# Swapping side chains on a minibinder for Regulator of G protein Signaling 21

An asparagine in a target loop is the landmark of this site on Regulator of G protein Signaling 21 (variant 1). The site also offers a loop tyrosine, helical leucines and several acidic side chains to a 71-residue minibinder. All structures here are model-generated, and every effect on binding is predicted from them rather than measured.

Target sequence: MPVKCCFYRSPTTETLAWSENMDSLLANQAGLDAFRTFLKSEYSEENVEFWLACEDFKKTECREKIATKAKTIYSEFIVADAPKEINIDFSTRDLISRNIAEPTPKCFDEAQKLIYSLMAKDSFPRFLKSEIYKKLVNSQQVGNHKRWLPFL

Starting binder: SDEALERFIRLDRYTRLIQAKAAAIGTERAREMQRRQLRILREAYDAEVSKEEFNRIGEAFLDQLDELARQ

That asparagine, the target's Asn87, initially meets both helix 1 and helix 2 of the binder. Each mutant carries one swap in the binder and is compared with the parent sequence, meaning the best design so far.

## Leu5 to Met

Q: What is Leu5 to Met likely to do to binding?

A: It is predicted to enhance it, and Met5 enters the parent sequence. Both side chains lie against the target's Ser117 and Lys121 from helix 1. Flexible methionine may fit better, but the unchanged contacts leave the gain unexplained.

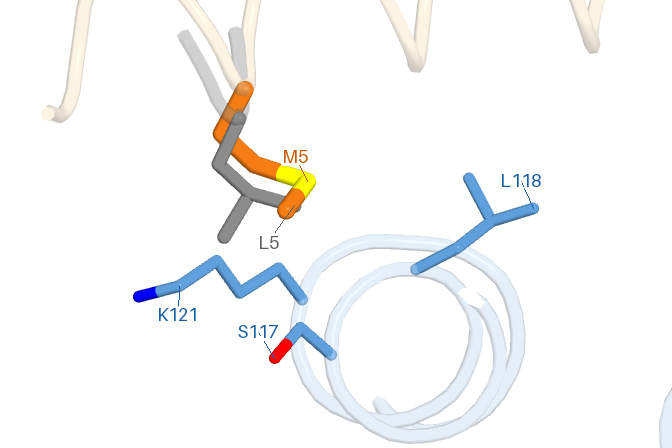
Leu5 to Met, with the old side chain in gray, the new one in orange, and target Ser117, Leu118 and Lys121 in blue. Here and below, any dashes link polar atoms that lie close in one sampled model; the description keeps to bonds found in a majority of the models.

## Met5 to Arg

Q: Is it true, as my colleague thinks, that the Met5 to Arg mutant binds more poorly than the parent sequence?

A: Yes, predicted binding is far weaker. Arginine loses methionine's contact with target Ser117 and touches only Lys121, where a second positive charge is probably unwelcome. Met5 stays.

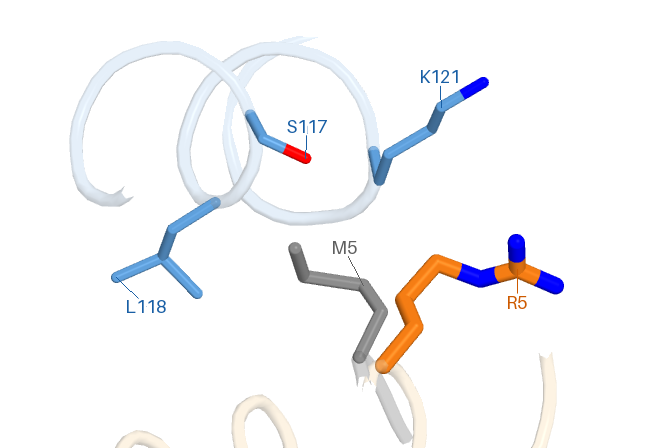
Met5 to Arg beside target Ser117, Leu118 and Lys121.

## Arg42 to Glu

Q: Does Arg42 to Glu help or hurt?

A: It hurts predicted binding badly and is dropped. From helix 2, arginine forms a salt bridge with target Glu85 and a hydrogen bond to Asn87, whereas glutamate bonds to the backbone of target Phe90. Despite new contacts elsewhere, the binder's Leu11 and Thr15 lose interactions with Asn87. A negative charge near the target's Glu85 and Asp89 may unsettle the interface.

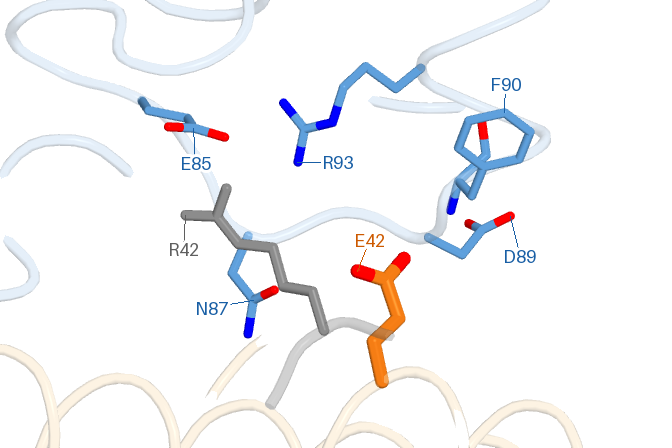
Arg42 to Glu among target Glu85, Asn87, Asp89, Phe90 and Arg93.

## Arg16 to Thr

Q: How is Arg16 to Thr likely to affect binding?

A: It is expected to diminish it, so Arg16 remains. This helix 1 arginine hydrogen-bonds to the backbone of target Tyr43, rests on Ser44 and pairs with Glu46. Threonine only grazes the target, probably because it is too short, and it has no charge for a salt bridge.

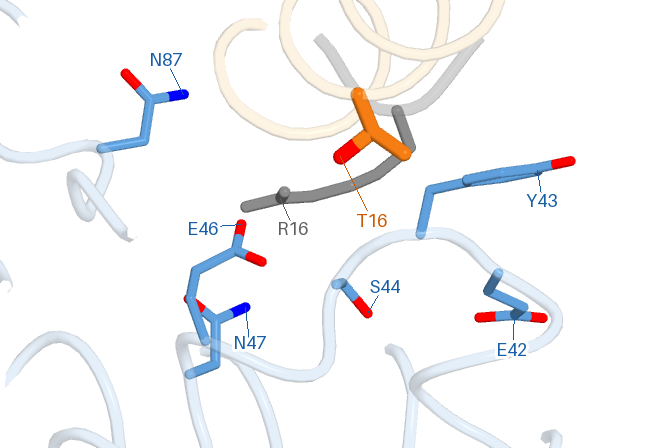
Arg16 to Thr near target Glu42, Tyr43, Ser44 and Glu46.

## Arg16 to Phe

Q: My colleague expects Arg16 to Phe to weaken binding. Do you agree?

A: Yes, the prediction is far worse, and the swap is discarded. The mutant cannot be placed reliably on the target, so its contacts are unknown. Together with the threonine result, this suggests that bulk cannot replace arginine's long reach and charged tip.

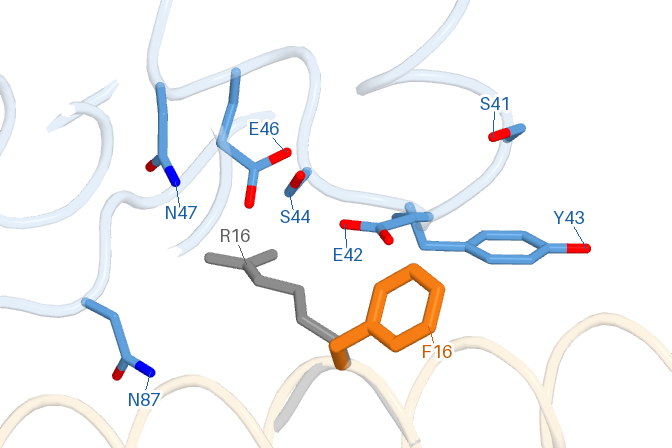
Arg16 to Phe, laid onto the parent's pose, near target Glu42, Tyr43, Ser44 and Glu46.

## Ile9 to Asp

Q: Is Ile9 to Asp a help or a hindrance?

A: A severe hindrance to predicted binding, so Ile9 stays. In the parent sequence, this helix 1 residue leans on target Asp122. No trustworthy pose emerges for the mutant, although repulsion between the two aspartates is a plausible cause.

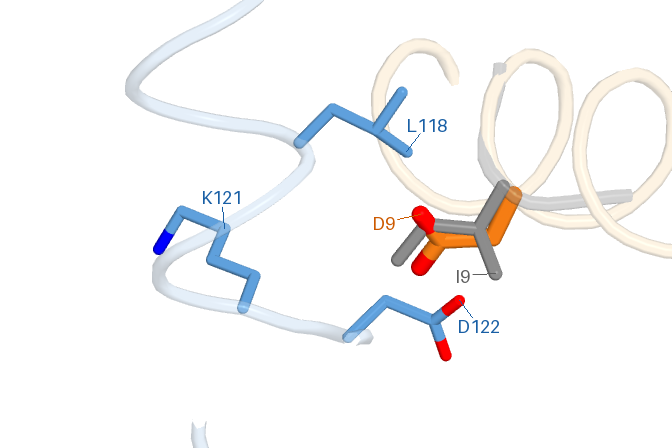
Ile9 to Asp, laid onto the parent's pose, with target Leu118, Lys121 and Asp122.

## Asp46 to Leu

Q: What should Asp46 to Leu do to binding?

A: It is predicted to weaken it and is not kept. Aspartate on helix 2 touches target Phe90 and hydrogen-bonds to its backbone. Leucine cannot make that bond and finds no lasting contact. The binder's Tyr45 also lets go of target Asp89, suggesting that Asp46 helps hold helix 2 in place.

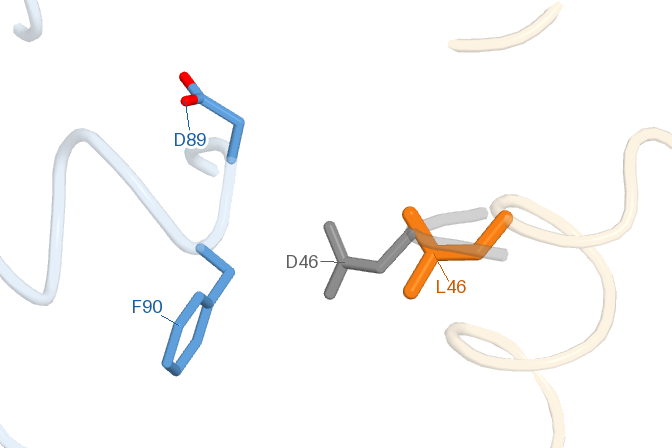
Asp46 to Leu beside target Asp89 and Phe90.

## Ile9 to Leu

Q: Does the Ile9 to Leu mutant bind more poorly than the parent sequence, as my colleague suspects?

A: Yes, far more poorly in the prediction, so isoleucine is retained. Leucine keeps the contact with target Asp122 and adds Leu118, so the contacts do not explain the loss. Isoleucine's branching close to the backbone may matter to the fit.

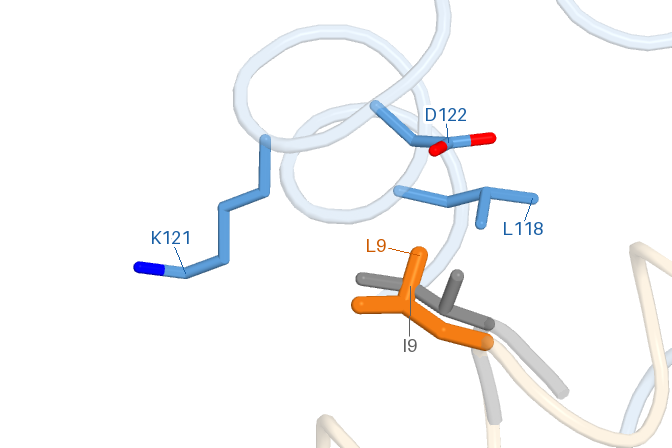
Ile9 to Leu with target Leu118, Lys121 and Asp122.

## Ala23 to Val

Q: Does Ala23 to Val help or hurt?

A: Neither, as modelled, and Ala23 stays. Both residues meet target Tyr43 from the far end of helix 1. Valine's extra methyl groups seem to be accommodated without reaching a new partner.

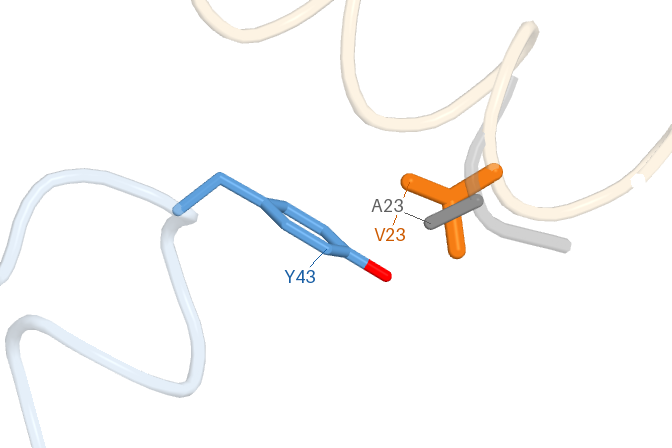
Ala23 to Val beside target Tyr43.

## Arg42 to Met

Q: What is Arg42 to Met likely to do to binding?

A: Next to nothing is predicted, so Arg42 remains. Methionine gives up the salt bridge to target Glu85 and the hydrogen bond to Asn87, but settles against Asn87 and Ile88 and removes a positive charge near target Arg93. These effects may cancel. The earlier glutamate therefore probably suffers from more than a missing salt bridge.

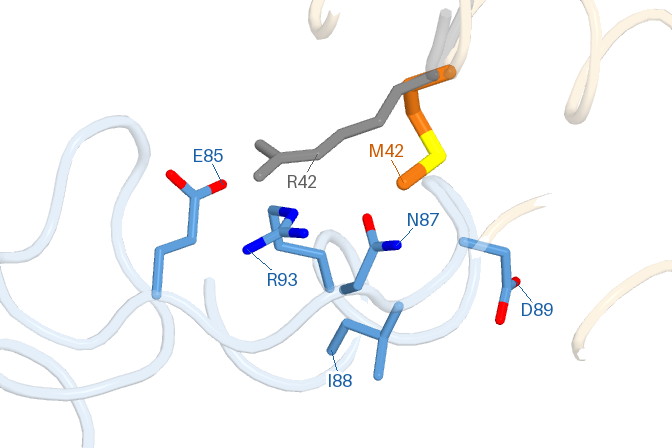
Arg42 to Met among target Glu85, Asn87, Ile88 and Arg93.

## Asp12 to Ser

Q: My colleague thinks Asp12 to Ser weakens binding. What is your opinion?

A: It is predicted to bind more strongly, and Ser12 joins the parent sequence. Either residue touches target Leu118 from helix 1, but aspartate also puts a negative charge close to target Asp122. Neutral serine probably relieves that repulsion. Nearby, the binder's Arg13 gains packing against Asp122, while its Arg16 leaves target Ser44.

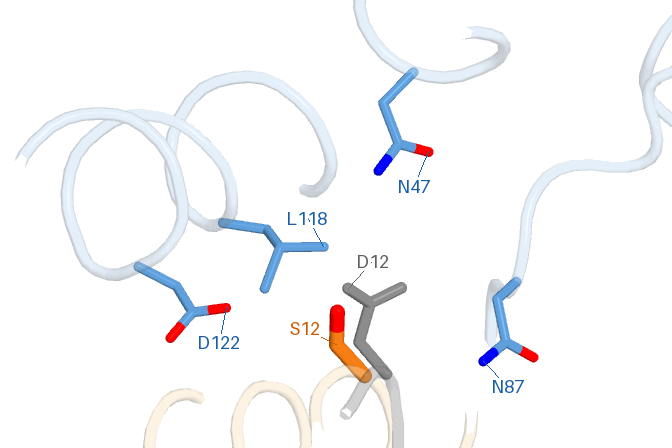
Asp12 to Ser with target Asn47, Asn87, Leu118 and Asp122.

## Ala23 to Leu

Q: Will Ala23 to Leu help or hurt?

A: It hurts computed binding and is set aside. Leucine touches target Tyr43 just as alanine does, so the contacts give no clear reason. Since valine is tolerated, there may be room here for only a modest side chain.

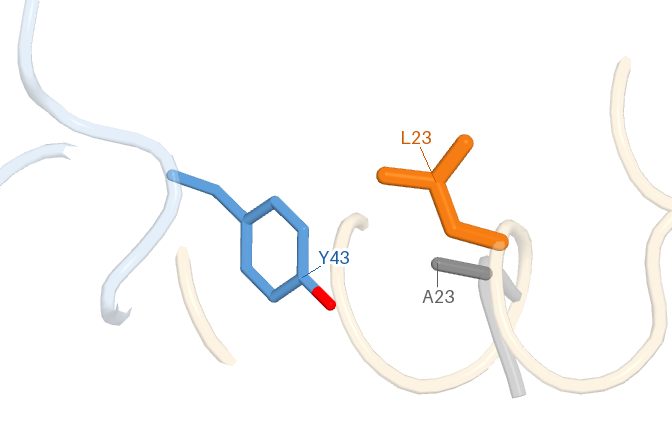
Ala23 to Leu beside target Tyr43.

## Leu11 to Trp

Q: What effect is Leu11 to Trp likely to have on binding?

A: It is expected to strengthen it, and Trp11 is carried forward. Leucine on helix 1 reaches only target Asn87, while the broad indole ring covers Ile88 too, which may explain the gain. Neighbouring binder residues also adjust: Thr15 settles against Asn87, Phe8 leaves Ile88, and Arg16 regains target Ser44 and replaces Arg13 in the salt bridge to target Asp122.

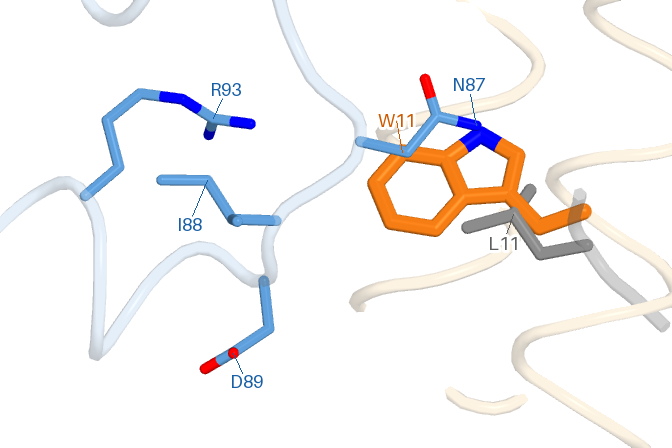
Leu11 to Trp with target Asn87, Ile88, Asp89 and Arg93.

## Phe8 to Arg

Q: Is my colleague justified in expecting poorer binding from Phe8 to Arg?

A: No, predicted binding is comparable, and Phe8 stays. Arginine preserves this helix 1 position's packing with target Asn87, Leu114 and Leu118, and adds a hydrogen bond to the Asn87 backbone and a salt bridge to Asp89. Losses elsewhere, including the bond from binder Asp46 to target Phe90, may offset the additions.

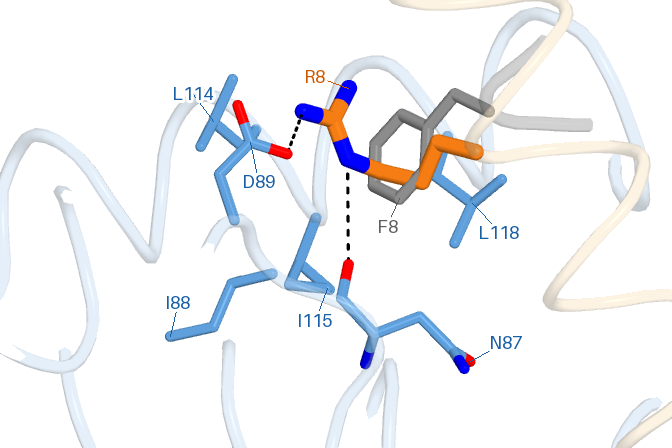
Phe8 to Arg among target Asn87, Asp89, Leu114 and Leu118.

## Gln19 to Tyr

Q: Does Gln19 to Tyr help or hurt?

A: Neither, according to the prediction, so the parent sequence stands. Glutamine on helix 1 already lies against target Tyr43. Tyrosine does the same, and bringing the two rings together has no apparent advantage.

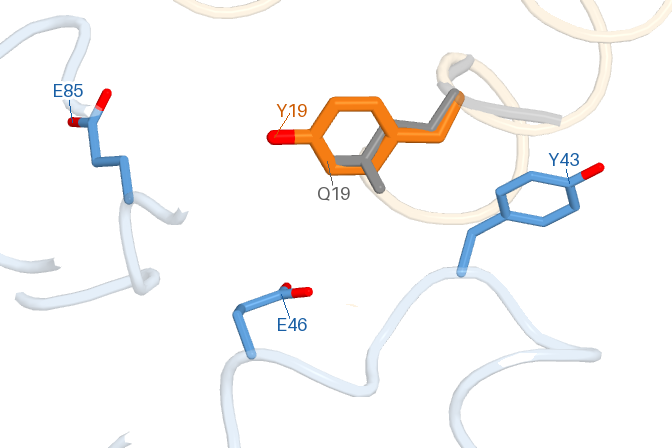
Gln19 to Tyr near target Tyr43, Glu46 and Glu85.

## Trp11 to Asn

Q: How is binding likely to respond to Trp11 to Asn?

A: It is predicted to fall sharply, so Trp11 is kept. The mutant's position on the target is too uncertain for its contacts to be read. Small, polar asparagine presumably cannot cover target Asn87 and Ile88 as tryptophan does.

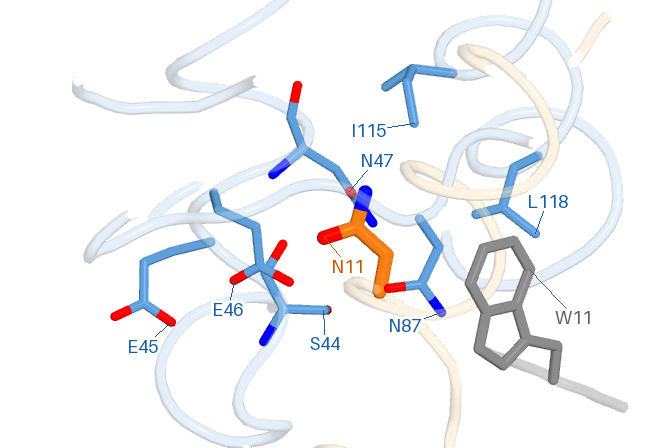
Trp11 to Asn, laid onto the parent's pose, with target residues including Asn47, Asn87, Ile115 and Leu118.

## Ser12 to Asn

Q: Is it true, as my colleague believes, that the Ser12 to Asn mutant binds less well?

A: No, modelled binding is about the same, and Ser12 remains. Asparagine keeps the contact with target Leu118 and adds packing and a hydrogen bond with Asn87, while binder Thr15 loses its packing there. The similar showing of two neutral residues supports the idea that aspartate's drawback is its charge.

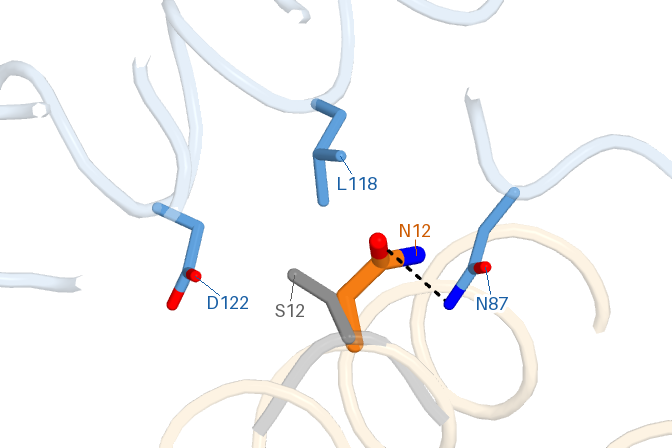
Ser12 to Asn with target Asn87, Leu118 and Asp122.

## Gln19 to Phe

Q: Is Gln19 to Phe helpful or harmful?

A: Neither, as computed, and Gln19 stays. Phenylalanine touches target Tyr43, as glutamine and tyrosine do. This contact appears indifferent to whether the side chain is an amide or an aromatic ring.

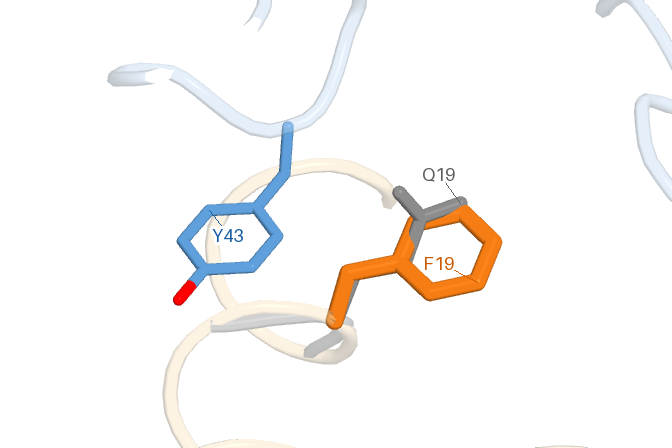
Gln19 to Phe beside target Tyr43.

## Thr15 to Lys

Q: What is Thr15 to Lys likely to do to binding?

A: Little change is predicted, so Thr15 is retained. Threonine on helix 1 rests on target Asn87 and hydrogen-bonds to it. Lysine keeps a bond there, adds one to the backbone of target Glu85 and forms a salt bridge with Glu46. The cost of ordering a flexible chain and stripping away its water may absorb the benefit.

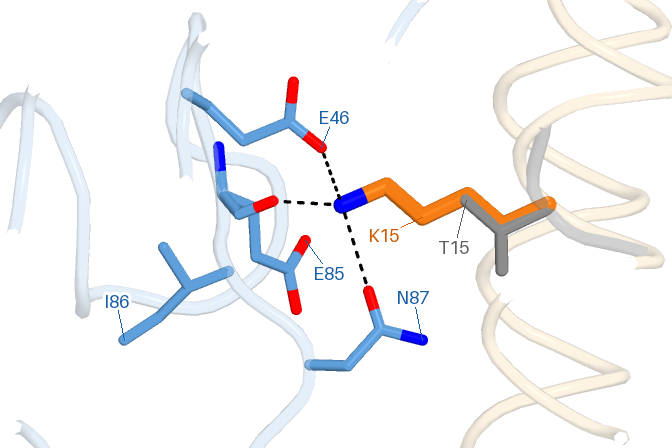
Thr15 to Lys near target Glu46, Glu85, Ile86 and Asn87.

## The resulting design

The best design combines Leu5 to Met, Asp12 to Ser and Leu11 to Trp. Its predicted binding is far better than that of the starting binder, and its interface is modelled with confidence.

Final binder: SDEAMERFIRWSRYTRLIQAKAAAIGTERAREMQRRQLRILREAYDAEVSKEEFNRIGEAFLDQLDELARQ

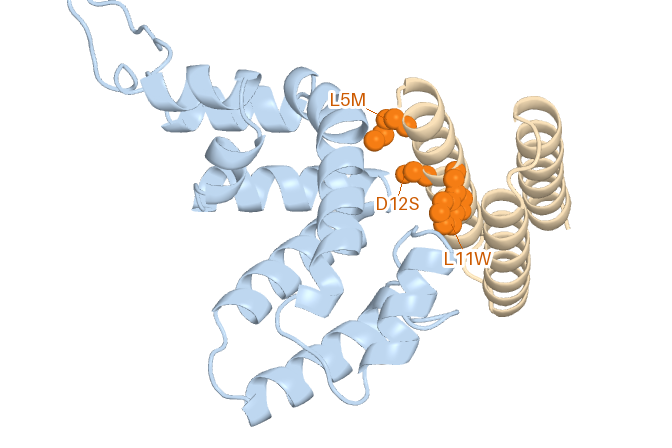
The whole final complex, with the target in pale blue, the binder in pale orange and the side chains that differ from the start as orange spheres.

## What this target wants from a binder

The predictions favor an interface carried mainly by binder helix 1. They prefer methionine at position 5 against target Ser117 and Lys121, isoleucine at 9 against Lys121 and Asp122, and tryptophan at 11 across Asn87 and Ile88. Position 12 suits a small, neutral polar residue beside target Leu118. Position 16 favors arginine, which in the final model pairs with target Glu42 and Asp122. On helix 2, aspartate at 46 is preferred, probably for its bond to the backbone of target Phe90.

Other binder positions allow a choice: Phe or Arg at 8, Thr or Lys at 15, Gln, Tyr or Phe at 19, Ala or Val at 23, and Arg or Met at 42. These alternatives are modelled only singly, and additional contacts do not reliably improve predicted binding.

The predictions argue against acidic residues at binder positions 9, 12 and 42, all near target carboxylates, and against arginine at 5, beside a target lysine. They also disfavor asparagine at 11, threonine or phenylalanine at 16, and leucine at 9, 23 or 46.